Engineer: The target is a C-lysozyme inhibitor from Gammaproteobacteria, and the binder is a 94-residue minibinder.

The target sequence: MMGVRHHFQGHVMTRRSMWLCAVLLAATAVTAQAADGDTVYPSQLLDSKPALAKQYAALVKPVQPAHGWVAAGQGTETPVSHVTIAGTDYAVLASCKPHDCASENVVALMQPGASKAAGALVVNHGDDGSGPGQSEITWLGAPSADQRRFIGAYLFR

The starting binder: MVEEFEINAGDRRFVLTLDEEDGIPILIVRSVQSGRRRKFKISRDAYERIAEFASRYPAENFEIVIDKEGNRYLVLKLNDGVGSFWVMILIEER

The predicted pose of the binder on its target:
């Protein structure tokens, strides 16, 4: 009998990876603050800013035929939050498929006054208990590498 | 240099294995309950990043994500003792 066993619970903790944790957590924590008394939802923001609403509609248009719920005000919304990515501030507008939030989620990174937005739709197919789960992500508006990194971390939080 | 990491996502159990075949790094994902497995050829950089994160932090969940261009990512939910955090690792570029 081979007596060599490797198991997860015996992980050797070293100081090397603390840097990666601190960077990700700090960036997320700093940019996710919103005042509770001033909570704004994506549809409220878009209703108040027609130029931003037009950018959002253009952003989700490629996926709207198959995912009608992504249209402004149709999904189950998360309060607007803010993030700084590579020195640029963005509003984060997120929603999910009504009654099916585990399966379909969309996020948009929007900057007032910018000509375009960036984002993603994720569709989680789940698994049947016999294999790993799998998700499909559709990048919207050609997000940069840094934007994709944030969106991935955000969508799977 | 074969490393295995067990991930218990609720009542579902998976084993992620980092290995090499003919000098090419691979990631193997196996369901403990079904025995079903998938193998991915990955970059050396992805191999090293997965090994570093998964050896330091217990993994609470993972996801395989594919984009429309065919790029493949491993997304790991890790715990640093204070809370959970996610990392997204490009494992195959098309």
């Amino acid at each position: 009998m081979m007596g060599v066993r490797h198991h997860f619970q015996g992980h050797v903790m070293t100081r090397r990876s603390m840097w990666l944790c601190a960077v990700l957590l700090a960036a997320t924590a700093v940019t996710a603050q919103a005042a509770d008394g001033d909570t704004v939802y994506p549809s409220q923001l878009l209703d108040s800013k027609p130029a931003l609403a037009k950018q959002y509609a253009a952003l989700v248009k490629p996926v709207q035929p198959a995912h009608g719920w992504v249209a402004a005000g149709q999904g189950t919304e998360t309060p607007v939050s803010h993030v700084t990515i590579a020195g640029t501030d963005y509003a984060v507008l997120a929603s999910c498929k009504p009654h099916d939030c585990a399966s379909e989620n969309v996020v948009a990174l929007m900057q007032p006054g910018a000509s375009k937005a960036a984002g993603a739709l994720v569709v989680n197919h789940g698994d049947d208990g016999s294999g790993p789960g799998q998700s499909e992500i559709t990048w919207l508006g050609a997000p940069s590498a840094d934007q994709r990194r944030f969106i991935g971390a955000y969508l799977f939080r | 240099m074969v490393e295995e990491f067990e991930i218990n996502a609720g009542d579902r159990r998976f084993v992620l294995t980092l290995d090499e075949e003919d000098g090419i790094p691979i990631l193997i994902v196996r369901s403990v309950q079904s025995g079903r497995r998938r193998k991915f050829k990955i970059s050396r950089d992805a191999y090293e990043r997965i090994a570093e994160f998964a050896s330091r932090y217990p993994a609470e969940n993972f996801e395989i994500v594919i984009d429309k261009e065919g790029n493949r990512y491993l997304v790991l939910k890790l715990n640093d003792g204070v809370g959970s955090f996610w990392v997204m690792i490009l494992i195959e570029e098309r």

Where do they meet?

Analyst: Every structure and outcome here comes from a model's prediction rather than an experiment. The site spans a target loop from Asp127 to Gly133, a strand from Gln134 to Trp139, and a patch around Phe156. The binder's fifth strand pairs with that target strand through backbone hydrogen bonds. Each step is compared with the parent, meaning the best design so far.

Engineer: How is the thermodynamic favourability of binding affected by Y57F?

Analyst: It is predicted to be about the same, so the parent stays. The swap removes the hydroxyl from Tyr57, in a binder loop, and neither ring makes lasting contact with the target.

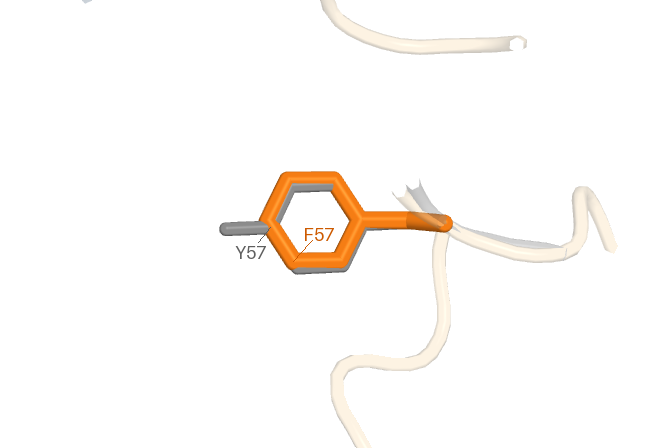
Y57F, with the old side chain gray and the new one orange; target residues, blue in these close-ups, are too distant to appear here. Only one of the repeated predictions is pictured each time, with dashes for its possible hydrogen bonds; the description keeps to bonds found in a majority of the models.

Engineer: Would you classify binding with S84Y as increased, decreased, or unchanged?

Analyst: Essentially unchanged in the prediction, so Ser84 stays. Tyrosine offers much more surface on the binder's seventh strand, but like serine it finds no steady partner.

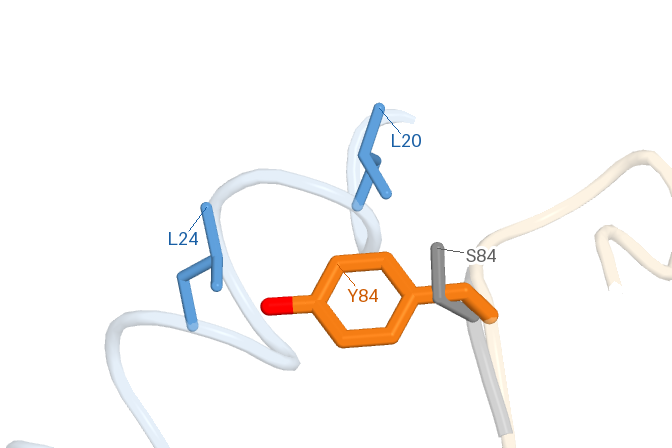
S84Y, with target Leu20 and Leu24.

Engineer: What is your best estimate: does Y57M strengthen, weaken or preserve binding?

Analyst: Preserves it, by this estimate. A flexible methionine in this binder loop engages the target no more than the ring does, and the parent stands.

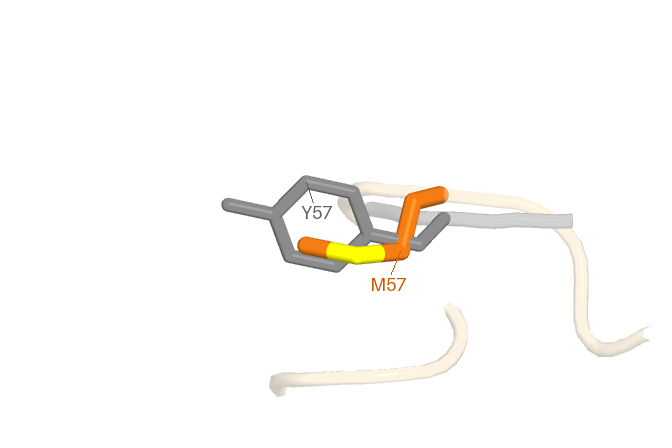
Y57M, with no target residue near enough to show.

Engineer: Does the binder bind the target better with F85L?

Analyst: No, about the same as modelled, and the swap is dropped. Neither side chain holds the target from the seventh strand. Neighbouring binder Trp86 loses its hydrogen bond to the backbone of target Phe156, at no evident cost.

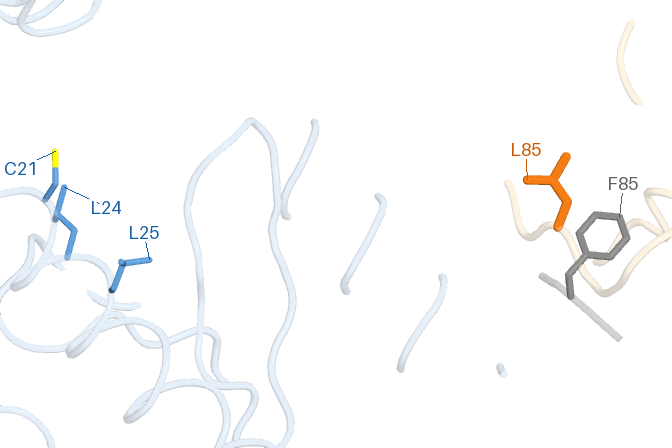
F85L, with target Cys21, Leu24 and Leu25.

Engineer: Can you tell me whether E63R damages the interface?

Analyst: No, it is predicted to benefit binding, and this becomes the parent. On the binder's fifth strand, Glu63 hydrogen-bonds to target Ser135 and lies against Ser135 and Phe156. Arginine keeps the hydrogen bond and the Phe156 contact, while its other packing moves to target Gly133. Its longer reach may suit the junction of loop and strand. The charge also reverses, but no salt bridge appears.

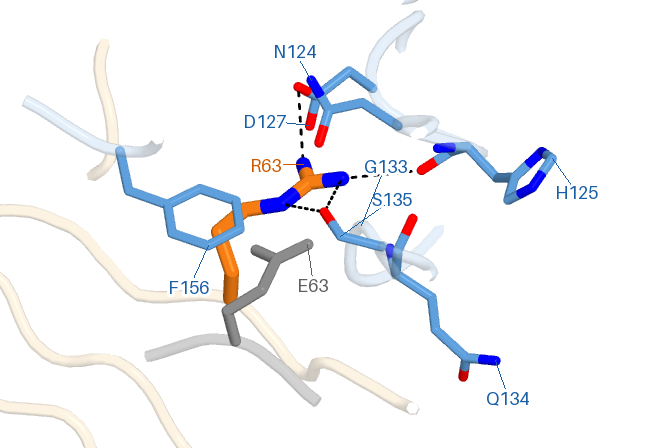
E63R, with target residues including Gly133, Ser135 and Phe156.

Engineer: Up, down, or flat: binding after I64L?

Analyst: Up, by prediction, so it is carried forward. Both residues on the binder's pairing strand make a backbone hydrogen bond with target Ser135, but isoleucine rests against Gln134 and leucine against Pro132. Binder Ile66 also gains contact with target Glu136. Leucine branches farther from the backbone, which may help it reach the nonpolar proline ring.

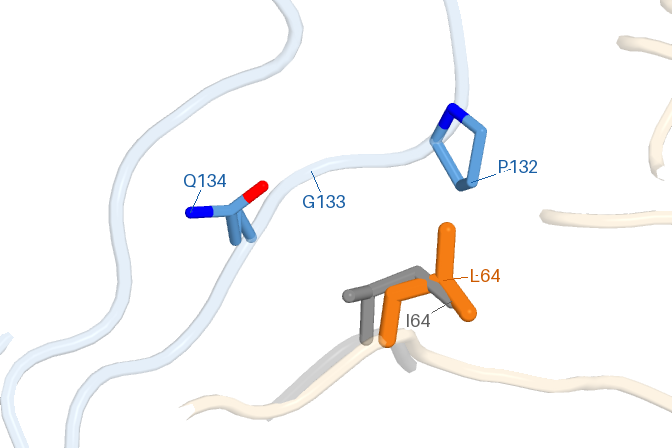
I64L, with target Pro132, Gly133 and Gln134.

Engineer: What does V65A do to the favourability of binding?

Analyst: It goes up by a large predicted margin, giving a new parent. In the middle of the pairing strand, binder Val65 touches target Ser135, Ile137 and Phe156, while alanine touches only Ser135 and Ile137. As the binder resettles, its Leu64 gains a backbone hydrogen bond with target Gly133, its Arg63 meets Asn124, and its Tyr73 meets Ile137.

There are losses too: the hydrogen bonds from binder Arg38 to target Gln134 and from binder Arg63 to the Gly133 backbone, and binder Ile66's contact with Glu136. My inference is that a small methyl group lets the strands sit together more comfortably, outweighing those losses.

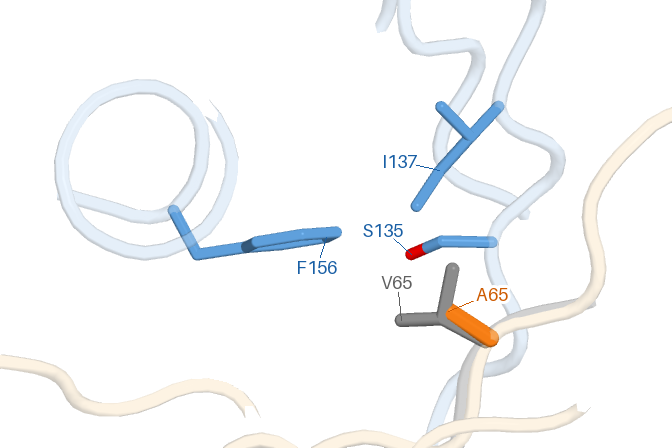
V65A, with target Ser135, Ile137 and Phe156.

Engineer: Is binding increased, decreased, or unchanged with E3I?

Analyst: About unchanged, as computed, so Glu3 stays. This position on the binder's first strand has no stable target contact, whether charged or hydrophobic.

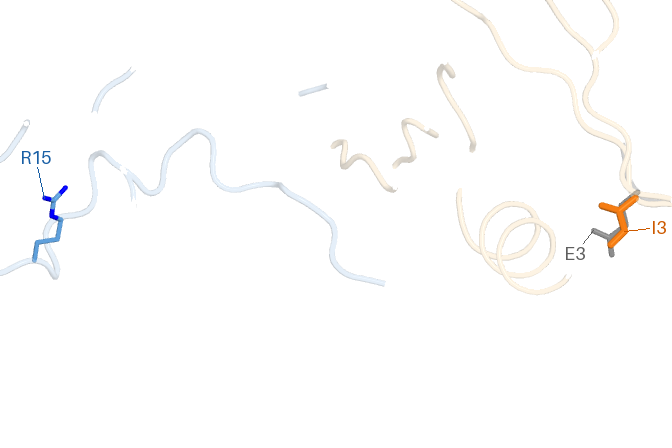
E3I, with target Arg15.

Engineer: Would you estimate that D19W strengthens, weakens or preserves binding?

Analyst: Preserves it, by this estimate, and the parent is retained. Neither aspartate nor the bulky tryptophan settles against the target from the binder's second strand. The backbone bond between binder Leu64 and target Gly133 disappears, suggesting that this bond alone is not decisive.

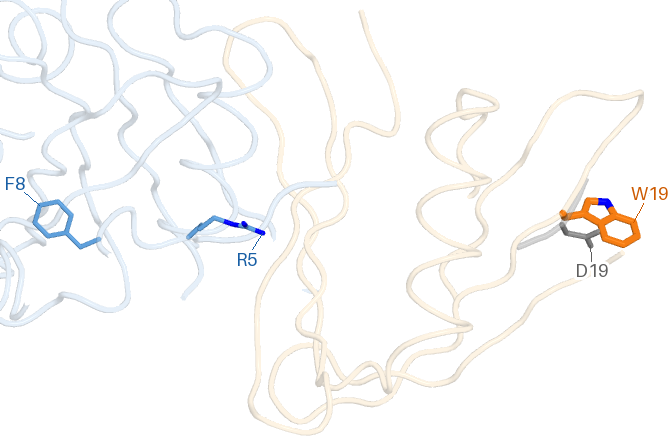
D19W, with target Arg5 and Phe8.

Engineer: Is the target bound better with R38Y?

Analyst: Yes, better in the prediction, and the swap joins the parent. Arg38, on the binder's fourth strand, only grazes target Gln134, whereas tyrosine lies against Gly131 and Pro132. Glycine's exposed backbone and proline's ring are plausible partners for an aromatic face. Binder Met88 also gains packing with target Ile137 and Phe156, while binder Arg36 loses its packing with Ser130, so some benefit may come from repositioning.

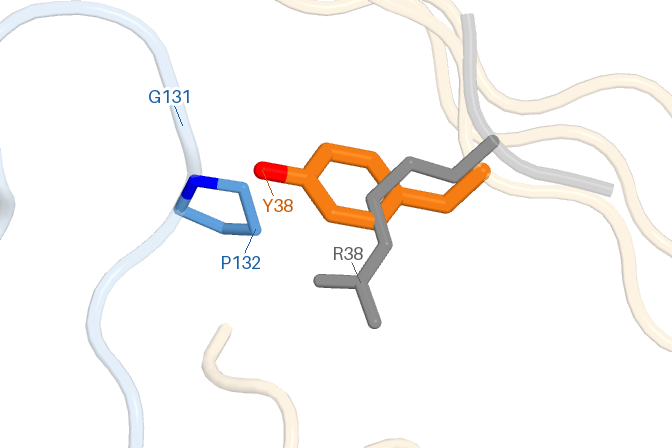
R38Y, with target Gly131 and Pro132.

Engineer: Does F85M damage the interface?

Analyst: Yes, predicted binding suffers, so Phe85 stays. That seventh-strand phenylalanine has no regular target contact, while methionine reaches target Gly3, outside the main site. Binder Met88 loses Ile137 and Phe156 on the target. That loss may explain the decline, even though binder Arg49 also moves away from the like charge of target Arg149.

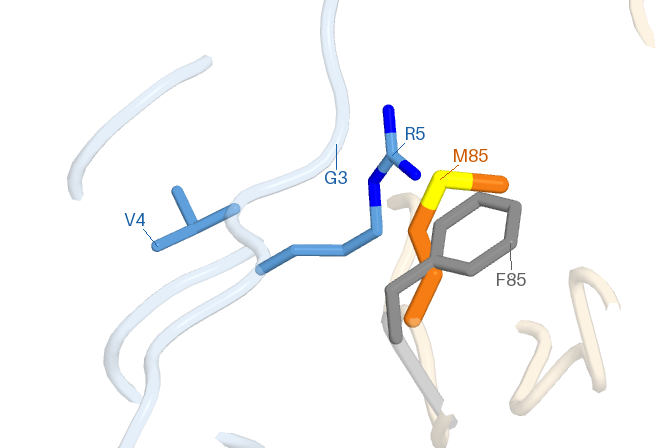
F85M, with target Gly3, Val4 and Arg5.

Engineer: Up, down, or flat: binding after D45R/A65N?

Analyst: Far down, as predicted, and both swaps are discarded. In the parent, Asp45 on the binder's first helix has no steady partner, and Ala65 fits against target Ser135 and Ile137. The variant cannot be placed reliably, so its contacts are unknown. A larger, polar asparagine might crowd the paired strands, but its effect cannot be separated from the charge reversal at 45.

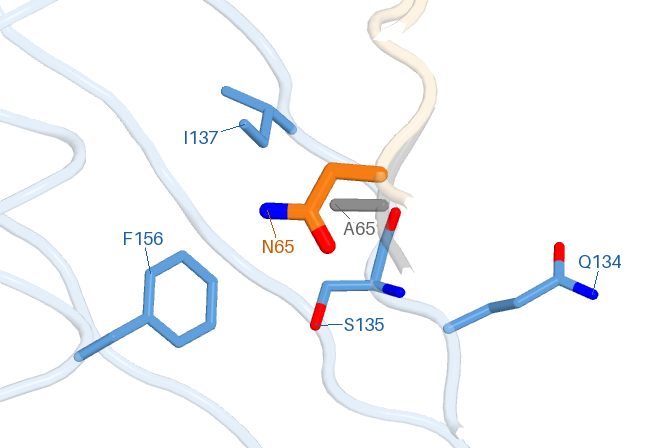
A65N, with target Gln134, Ser135, Ile137 and Phe156.

Engineer: How does Y38V affect the favourability of binding?

Analyst: It goes down in the model, so the binder keeps Tyr38. Valine gives up the ring's packing against target Gly131 and Pro132, and binder Met88 again loses target Ile137 and Phe156. Being hydrophobic seems insufficient here, probably because valine is too short to cover the loop.

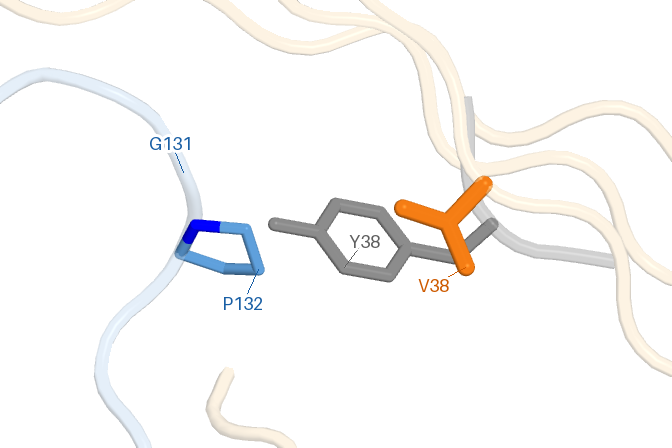
Y38V, with target Gly131 and Pro132.

Engineer: How would you classify binding with Y57F/F62Y: increased, decreased, or unchanged?

Analyst: Decreased, by prediction, and neither swap is kept. Binder loop position 57 still has no firm contact, and on the fifth strand Tyr62 rests on target Pro132 as Phe62 does. However, binder Arg12 loses its packing with target Gly129, and binder Phe14 with Pro132. Y57F alone is neutral on an earlier parent, so I suspect the added hydroxyl at 62 disturbs the fit around the target loop.

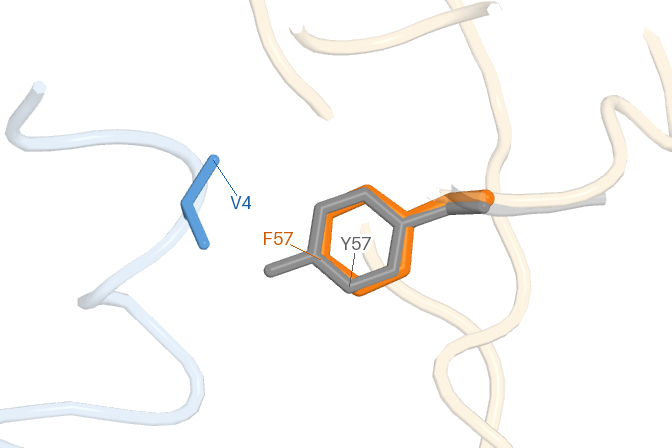
Y57F, with target Val4.

Engineer: By your estimate, does F62V/V87I strengthen, weaken or preserve binding?

Analyst: Strengthens, by this estimate, and both swaps enter the parent. Binder Phe62 sits against target Pro132, whereas valine just brushes Pro132 and Gly133. Position 87, on the binder's seventh strand, has no consistent target contact before or after. These contacts don't explain the gain, and neither swap can take the credit alone.

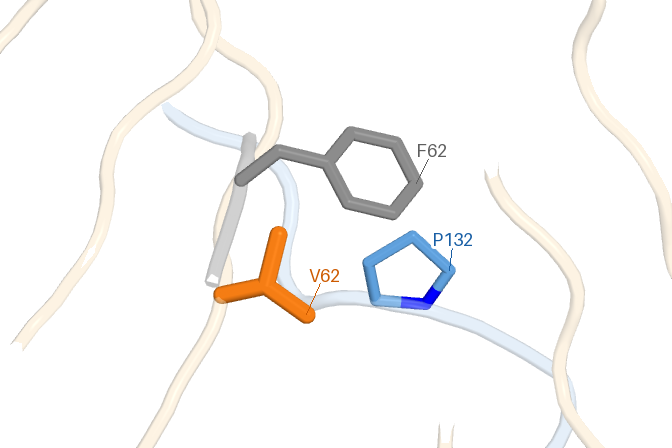
F62V, with target Pro132.

Engineer: Does S34Q make the binder bind better?

Analyst: No, about the same as modelled, so Ser34 stays. From a binder loop, serine touches target Ser130 and hydrogen-bonds to its backbone. Glutamine loses that bond but lies against both Gly129 and Ser130, which may be an even trade.

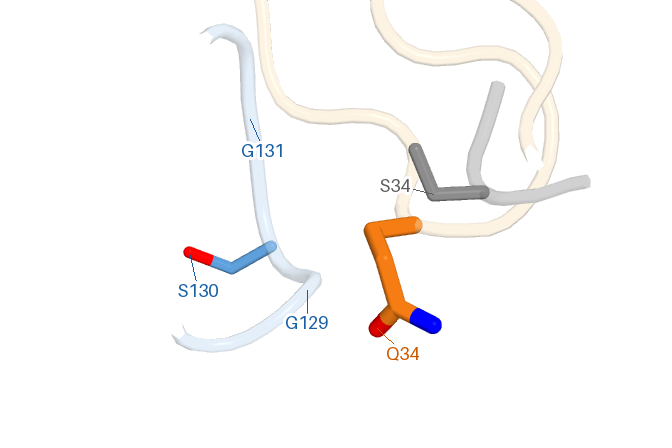
S34Q, with target Gly129, Ser130 and Gly131.

Engineer: Would I87L damage the interface?

Analyst: No, binding is expected to hold, and the parent stays. The swap moves a branch within a hydrophobic side chain on the binder's seventh strand, and neither isomer steadily engages the target.

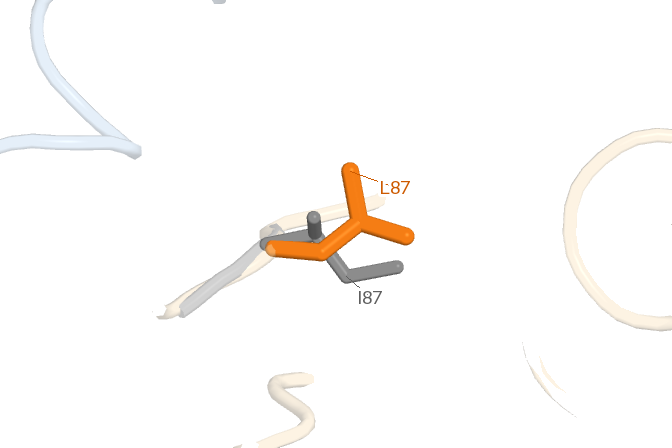
I87L, with no target residue close enough to appear.

Engineer: Up, down, or flat: binding after Y57M on this parent?

Analyst: Flat, in the prediction, so Tyr57 stays. The binder loop position again lacks a lasting contact with either residue. Binder Arg36 loses its hydrogen bond to target Ser130, and binder Arg49 its packing against Arg149, without a clear penalty.

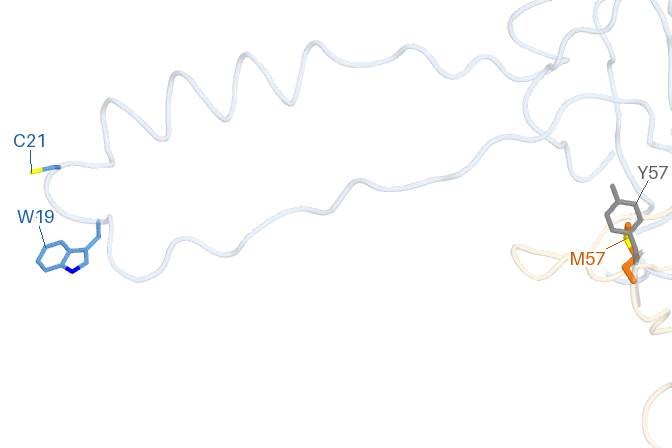
Y57M, with target Trp19 and Cys21.

Engineer: Which design comes out best overall?

Analyst: The one carrying R38Y/F62V/E63R/I64L/V65A/V87I. It is predicted to bind far better than the start, and its interface is modelled with confidence.

Its sequence: MVEEFEINAGDRRFVLTLDEEDGIPILIVRSVQSGRRYKFKISRDAYERIAEFASRYPAENVRLAIDKEGNRYLVLKLNDGVGSFWIMILIEER

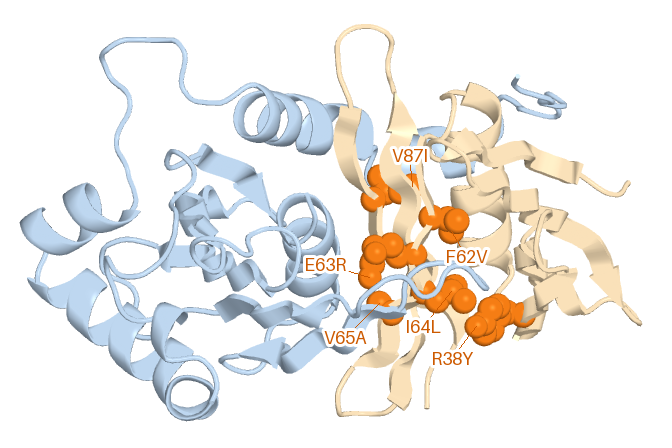
The whole final complex, with the target pale blue, the binder pale orange and the side chains that differ from the start as orange spheres.

Engineer: What does this target want from a binder?

Analyst: The predictions favour a binder strand whose backbone, at positions 64, 66 and 68, pairs with target Gly133, Ser135 and Ile137. Along it they prefer a long, hydrogen-bonding arginine at 63, a leucine at 64 that reaches target Pro132, and above all a small alanine at 65.

For the target loop, they favour aromatic rings around Pro132, supplied by binder Tyr38 and Phe14. Polar contacts border these, with binder Arg12 forming a salt bridge to target Asp127, and binder Ser34 and Arg36 hydrogen-bonding to Ser130. Binder Val62 and Ile87 are supported only as a pair.

In the best model, binder Tyr73, Val75, Trp86 and Met88 cover the target's hydrophobic Ile137, Trp139 and Phe156, while binder Asp67 and Glu69 form salt bridges with target Arg148. Those positions are never swapped, so their preferences are inferred from contacts alone.

The predictions argue against valine or arginine at binder position 38, methionine at 85 and extra bulk at 65, and less certainly against tyrosine at 62. Single swaps at positions without steady target contact, such as 3, 19, 57 and 84, bring no predicted gain.